The target is an SRPBCC family protein from Bacteroidota: MEITSGWKDAPGKINDVFNFASDLNNMGILMPEQVINWKADTDTCSFTIKGMTNLSLRLDEIRPNRLIRLVPNGKSPFEFDLVMHFREIGEEQTQIKVELNAELNPMLAMMAKRPLQNLVNIIAEKLSYQKF

The starting binder is a nanobody: QLQLQESGPGLVKPSETLSLTCTVSGGSIKHIFVYWGWIRQPPGKGLEWIGHIYYDGDTYYNPSLENRVTISVDTSKNQFSLKLSSVTAADTAVYYCARTPVFGARIDHRGQGTLVTVSS

Predicted starting complex, target first:
């Protein structure tokens, strides 16, 4: 199952937008308010979904000014990746897209589709509003 | 402490609409990782899932009830509601509101329940 924010305008230089997002400490700022206790190092992060268990993600792939892929680091309710895409469409005109690819059984997919869609939209929206 | 509290009439006449409200306190109904739902237990029977709602208004209903059920959410009041139309004596039950994590199949918070009797 693929869930995407679609391409969003993130005004600014692609280097600035990408460098902000590639710092996993900044990733915590992009999360919905239910994500708390964010901690990160160079290539991993951990956090709590409020009222639920802890999760951890790790960098799986980074392509400068193009792509950041995060995957589960340890225990996860399902297999997934979280991918942020970047492109420059003009001078200081960057676009970003947040994508989540998940392996879900049919029952979980029906329950999770709307929440996961909201998640990727929130991340994309918050990144698009960052000022540099 | 998150708490859920049912409210509404305890007596409903046959053929009328059962209407209940769940007030959420100690936390926000606008939670992207949970569903808000209704379950009921008829006297001497097991629990029956009625349906649930996501805070943006998206609903899922028990197919056996879907023609008679409406679940709504009012995020400004931190409340969600149940309407069950055309009630009969078979709809007499204790009604509970509940929260279910999206990634778990188990209710993690439930109200105390309110008895609704369908009688003339």
């Amino acid at each position: 199952m693929e869930i995407t924010s679609g391409w969003k305008d993130a005004p600014g230089k692609i280097n600035d937008v990408f460098n902000f997002a590639s710092d996993l400490n900044n990733m915590g700022i992009l999360m919905p308010e239910q994500v708390i206790n964010w901690k990160a190092d160079t290539d991993t992060c951990s956090f709590t979904i409020k009222g639920m268990t802890n999760l951890s993600l790790r960098l799986d792939e980074i392509r400068p000014n193009r792509l950041i892929r995060l995957v589960p680091n340890g225990k996860s309710p399902f297999e997934f990746d979280l991918v942020m895409h970047f492109r420059e469409i003009g001078e200081e005109q960057t676009q970003i897209k947040v994508e989540l690819n998940a392996e879900l059984n049919p029952m979980l997919a029906m329950m999770a589709k709307r929440p996961l869609q909201n998640l990727v939209n929130i991340i994309a929206e918050k990144l698009s509003y960052q000022k540099f | 402490q998150l708490q859920l509290q049912e409210s509404g009439p305890g007596l409903v006449k046959p053929s009328e609409t059962l209407s209940l409200t769940c007030t959420v306190s100690g936390g926000s109904i606008k939670h992207i990782f949970v569903y808000w739902g209704w379950i009921r237990q008829p006297p001497g029977k097991g629990l029956e899932w009625i349906g649930h709602i996501y805070y943006d208004g998206d609903t899922y209903y028990n197919p056996s009830l879907e023609n008679r059920v409406t679940i709504s959410v009012d995020t400004s009041k931190n409340q969600f509601s149940l309407k069950l139309s055309s009630v009969t004596a078979a709809d007499t039950a204790v009604y509970y509101c509940a929260r279910t994590p999206v990634f778990g199949a188990r209710i993690d918070h439930r109200g105390q329940g309110t008895l609704v009797t369908v009688s003339s």

The site combines a largely hydrophobic helical stretch, target Met107 to Ile122, with strand and loop residues around target Gln34, Met52 and Phe78. Numbering runs sequentially along each chain, not by an antibody scheme, and residues belong to the binder unless assigned to the target. All structures and outcomes here are computed rather than measured, with each edit judged from its predicted interface.

## Trial 1: Tyr60Phe

Problem: What happens when Tyr60Phe removes a hydroxyl from CDR2?

Solution: Predicted binding is about the same, so the starting design remains the incumbent, the best so far. Tyrosine rests against target Met110, which phenylalanine only grazes. Asp58 gains a salt bridge to target Arg114, perhaps offsetting this and other lost contacts.

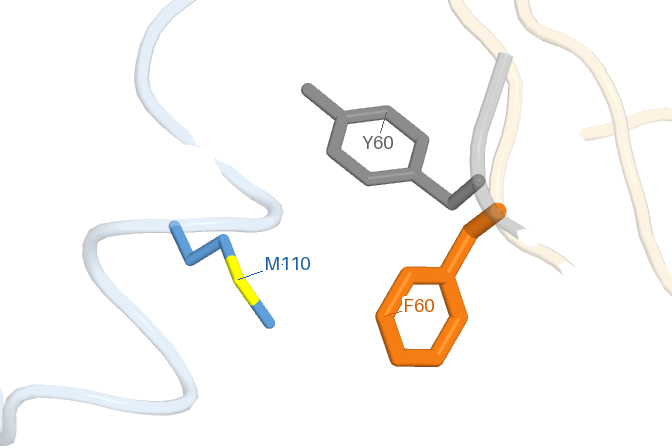
Tyr60Phe beside target Met110, with the old side chain gray, the new one orange and the target blue. The close-ups each come from a single predicted structure, whose polar contacts are dashed; some don't hold up in repeat predictions, and the text doesn't count them.

## Trial 2: Ile32Leu

Problem: Ile32Leu moves a side-chain branch in CDR1. Does it matter?

Solution: The calculation shows no real preference, and Ile32 stays. Leucine keeps contact with target Pro32 and Ile122 but loses target Leu119. This hydrophobic patch seems to accept either isomer.

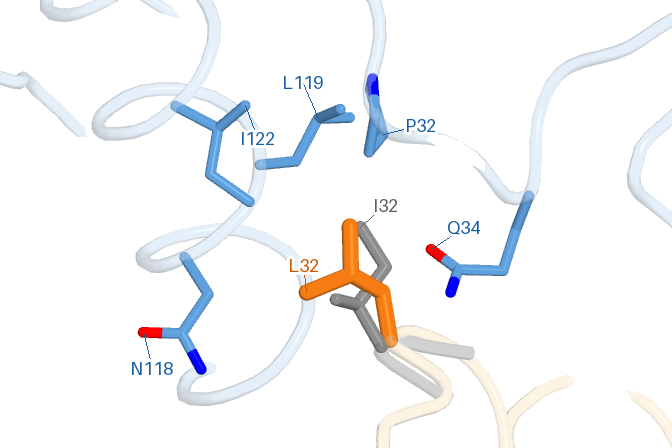
Ile32Leu with target Pro32, Leu119 and Ile122.

## Trial 3: His31Leu

Problem: How does His31Leu, replacing a polar CDR1 ring with hydrocarbon, fare?

Solution: Predicted affinity is essentially unchanged, and the incumbent stands. Leucine still lies against target Gln34 but cannot make histidine's hydrogen bond to the backbone of target Lys50. That bond may be dispensable, or Phe103's new contacts with target Met52 and Leu108 may compensate.

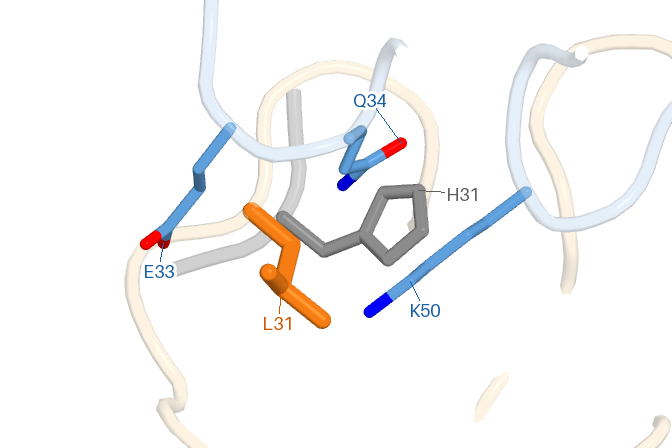
His31Leu near target Glu33, Gln34 and Lys50.

## Trial 4: Tyr60His

Problem: Tyr60His puts a smaller, polar ring in CDR2. What follows?

Solution: The modelled interaction gets stronger, making this the incumbent. Histidine touches target Met111 as well as tyrosine's partner, target Met110. His52 also reaches target Met111, and Asp58 pairs with target Arg114. That salt bridge also appeared with Tyr60Phe without a net benefit, so the fit around the methionines is the likelier explanation.

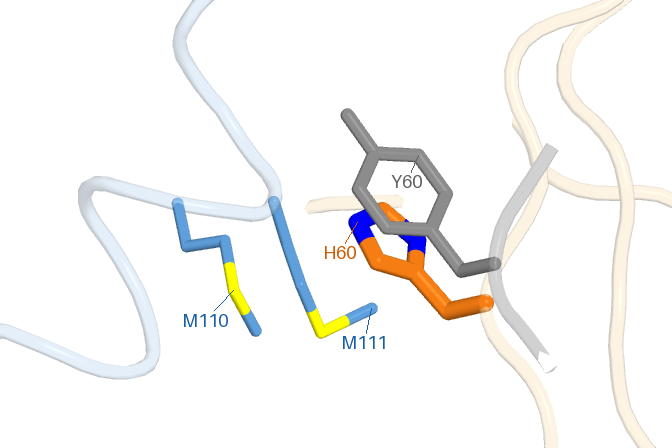
Tyr60His with target Met110 and Met111.

## Trial 5: Ala105Met

Problem: What does lengthening a CDR3 side chain with Ala105Met do?

Solution: The design ranks about level with the incumbent and is set aside. Alanine has no lasting contact, whereas methionine reaches target Met107 and Met111. The cost of ordering a flexible side chain may cancel the added packing.

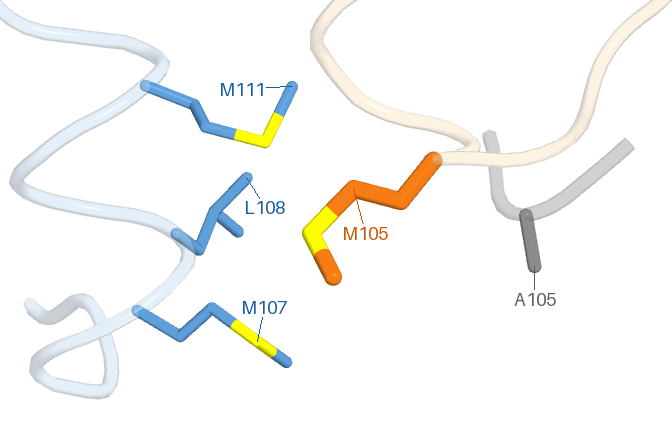
Ala105Met near target Met107, Leu108 and Met111.

## Trial 6: Pro101Gly and Gly104Ser

Problem: How does the design respond to two CDR3 edits together, Pro101Gly and Gly104Ser?

Solution: Predicted binding is stronger, and both are carried forward. Proline sits against target Met52, while Gly101 only brushes target Met52 and Met111. Position 104 makes no persistent contact before or after. Elsewhere, Tyr35 regains contact with target Pro115 and Phe103 leaves target Ala112. Altered loop flexibility could be responsible, but neither edit can be credited alone.

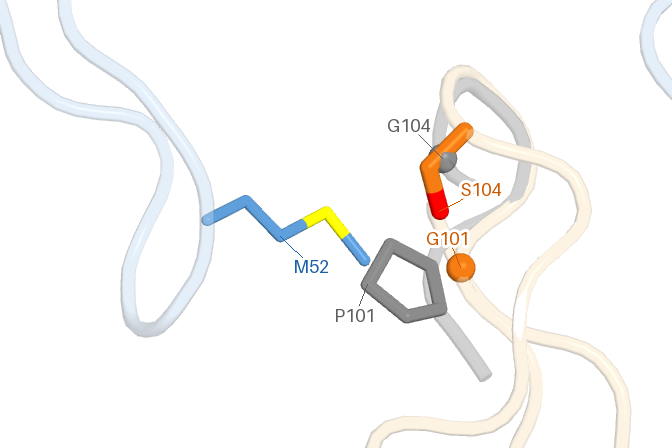
Pro101Gly and Gly104Ser with target Met52.

## Trial 7: Asp108Gly

Problem: Asp108Gly removes an acidic side chain from CDR3. What is the effect?

Solution: The edit is disfavored by the calculation, so Asp108 stays. Aspartate only skims target Met52, and glycine has no stable contact. However, Tyr35 loses target Pro115 and Val102 loses target Ala112, suggesting that the aspartate helps position the binding loops.

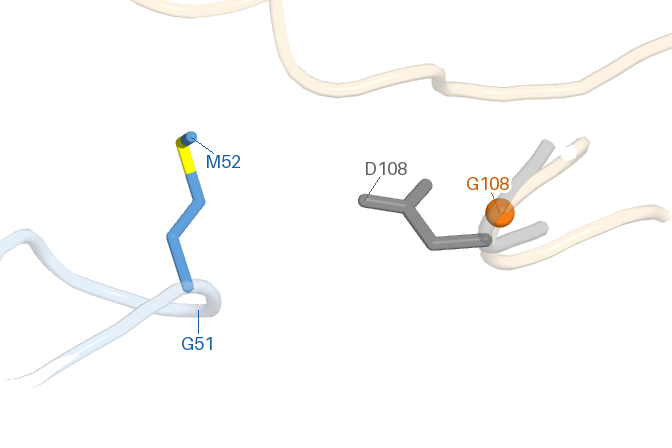
Asp108Gly near target Gly51 and Met52.

## Trial 8: Tyr54Leu

Problem: What comes of Tyr54Leu, an aromatic-to-aliphatic swap in CDR2?

Solution: Predicted affinity is higher, and Leu54 joins the incumbent. Leucine preserves the packing against target Arg114 and Pro115. Position 54 and Tyr55 both lose hydrogen bonds to target Asn118, which instead bonds to Asp56 and touches Ile32. Leucine may supply enough nonpolar surface while letting its neighbours settle differently.

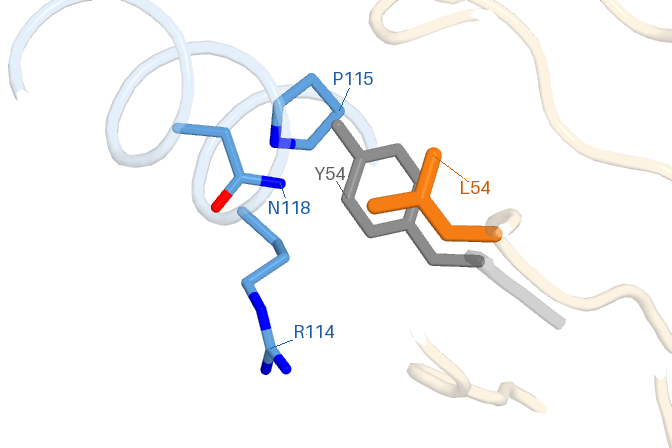
Tyr54Leu with target Arg114, Pro115 and Asn118.

## Trial 9: His31Asn

Problem: His31Asn places a small amide in CDR1. How does it compare?

Solution: It ranks worse and is dropped. Asparagine keeps contact with target Gln34 but loses the hydrogen bond to the target's Lys50 backbone. Leucine lost that bond without penalty in an earlier design, so the cause may lie nearby: Ile32 parts from target Gln34 and Asn118, and Phe33 from target Leu119.

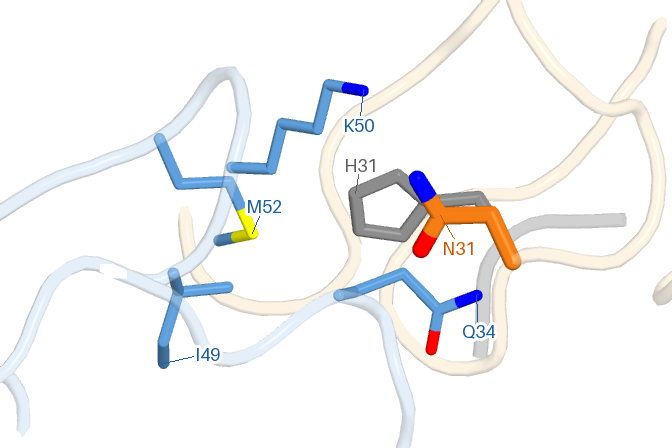
His31Asn with target Gln34, Ile49, Lys50 and Met52.

## Trial 10: Ile32Val

Problem: Does trimming one carbon from CDR1 with Ile32Val change anything?

Solution: The modelled interaction gets weaker, and isoleucine is retained. Ile32 lies against target Pro32, Gln34, Asn118 and Leu119. Valine keeps only the proline packing, plus a new backbone hydrogen bond with target Gln34. Since leucine was tolerated, reach probably matters more than branching here.

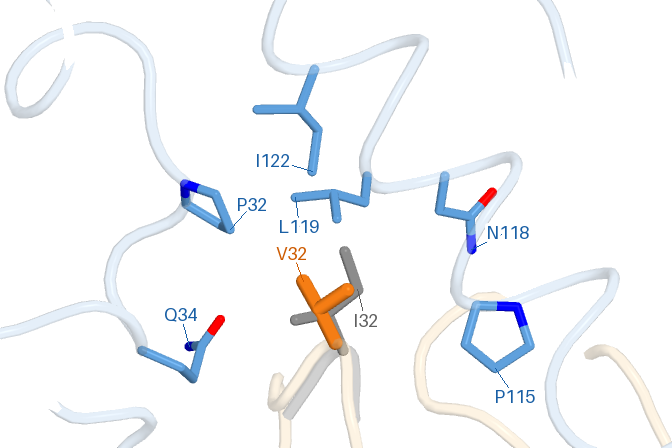
Ile32Val among target Pro32, Gln34, Asn118 and Leu119.

## Trial 11: Leu54Val

Problem: What happens when Leu54Val shortens a CDR2 side chain?

Solution: Predicted binding is far weaker, so Leu54 remains. Both residues touch target Arg114 and Pro115, and the contacts do not explain the large drop. Valine branches next to the backbone, unlike leucine and tyrosine, and might fit less closely or strain the loop.

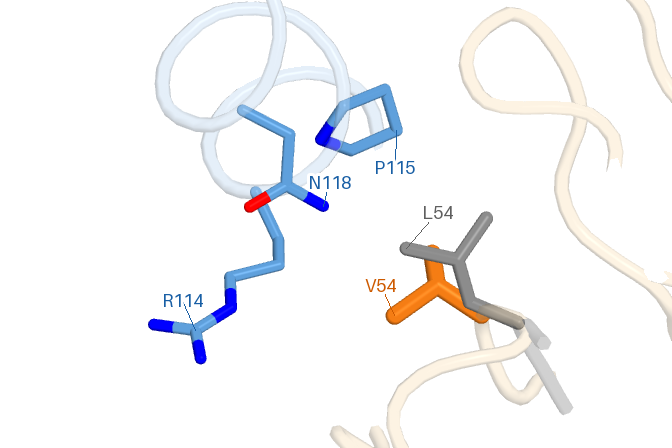
Leu54Val beside target Arg114, Pro115 and Asn118.

## Trial 12: Arg99Phe

Problem: Arg99Phe trades a CDR3 charge for an aromatic ring. How does it fare?

Solution: Predicted affinity is lower, and the incumbent holds. Arginine donates a hydrogen bond to the backbone of target Gly51. Phenylalanine's ring cannot, and it finds no lasting contact, suggesting that this spot suits a long polar side chain.

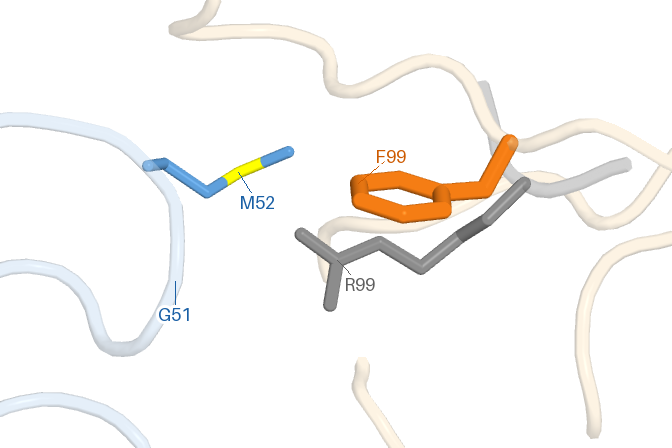
Arg99Phe near target Gly51 and Met52.

## Trial 13: Arg99Lys

Problem: What about Arg99Lys, which substitutes another basic residue?

Solution: The modelled interaction hardly changes, and Arg99 stays. Lysine loses the hydrogen bond too, merely grazing target Gly51. Set beside phenylalanine, this suggests that positive charge or flexibility matters more than the bond itself.

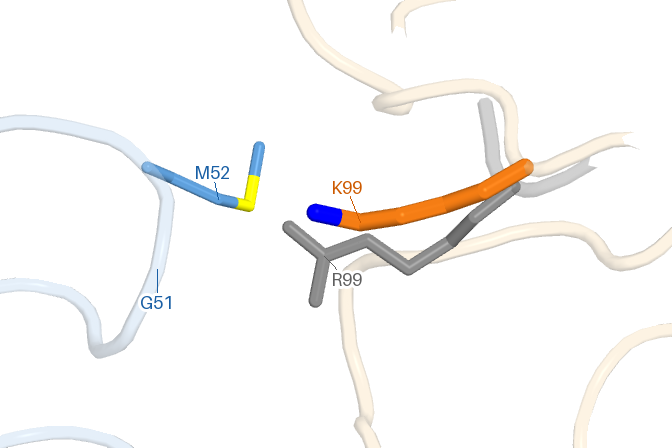
Arg99Lys near target Gly51 and Met52.

## Trial 14: Gly101Ala

Problem: Gly101Ala adds a methyl group to CDR3. What results?

Solution: The two designs rank about equally, so glycine is kept. Alanine turns a glancing contact with target Met52 into firmer packing, as proline once had. That contact apparently adds little.

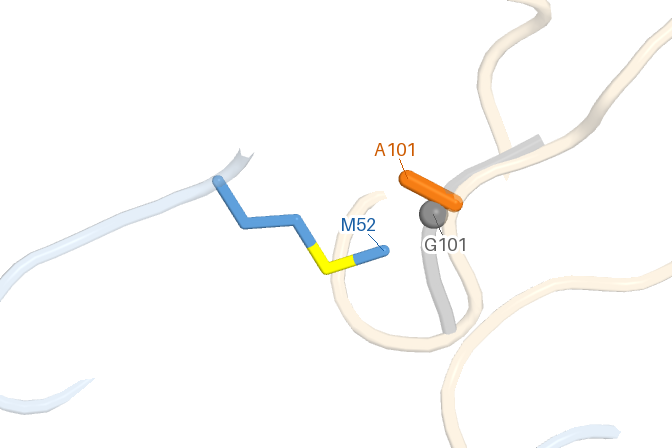
Gly101Ala beside target Met52.

## Trial 15: His31Tyr

Problem: How does CDR1 take the larger ring of His31Tyr?

Solution: The calculation disfavors it, and His31 remains. Tyrosine keeps the contact with target Gln34 and the hydrogen bond to the target's Lys50 backbone, and also leans on that lysine. Phe33, however, loses target Met52, so the extra bulk may disturb a more useful contact.

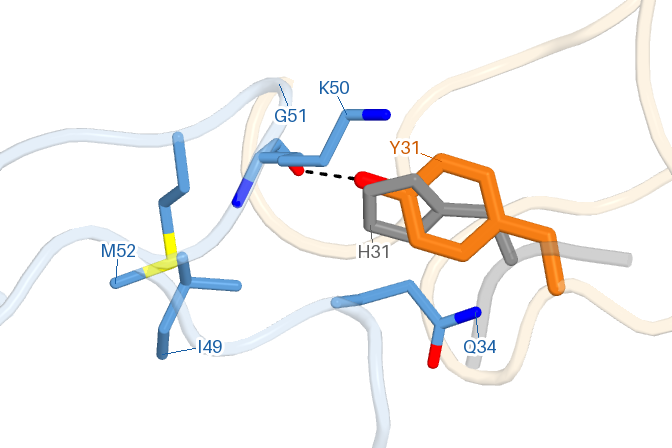
His31Tyr with target Gln34, Lys50 and Met52.

## The final design

The best design comes from trial 8 and carries Tyr54Leu, Tyr60His, Pro101Gly and Gly104Ser. It ranks far better than the start, and its interface is predicted with confidence.

Its sequence is: QLQLQESGPGLVKPSETLSLTCTVSGGSIKHIFVYWGWIRQPPGKGLEWIGHILYDGDTHYNPSLENRVTISVDTSKNQFSLKLSSVTAADTAVYYCARTGVFSARIDHRGQGTLVTVSS

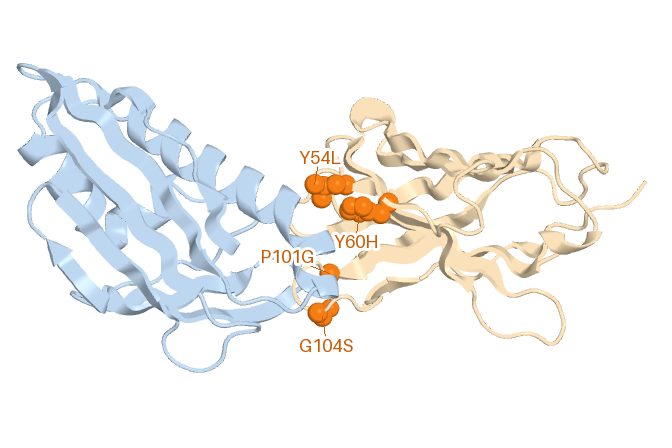
The final complex, with the target pale blue, the binder pale orange and the changed side chains as orange spheres.

## What this target wants

The predictions favor a hydrophobic centre with polar partners around it. Leu54 covers target Arg114 and Pro115, while position 32 needs the reach of isoleucine or leucine near target Pro32. Several unedited residues complete the centre: Phe33 meets target Ile49, Met52 and Leu119, Phe103 meets target Ile49, Pro77 and Phe78, and Tyr35 and Val102 lie along the helix.

Among the polar partners, Asp56 and Asp58 form salt bridges with target Arg114, and arginine or lysine suits position 99. Position 31 accepts histidine or leucine. His60, Asp108 and the Gly101 and Ser104 pair are also favored, perhaps indirectly, since none is a main contact in the final model.

The predictions argue against valine at 32 and especially 54, asparagine or tyrosine at 31, phenylalanine at 99 and glycine at 108. An added contact alone, as with Met105 or Ala101, need not strengthen predicted binding.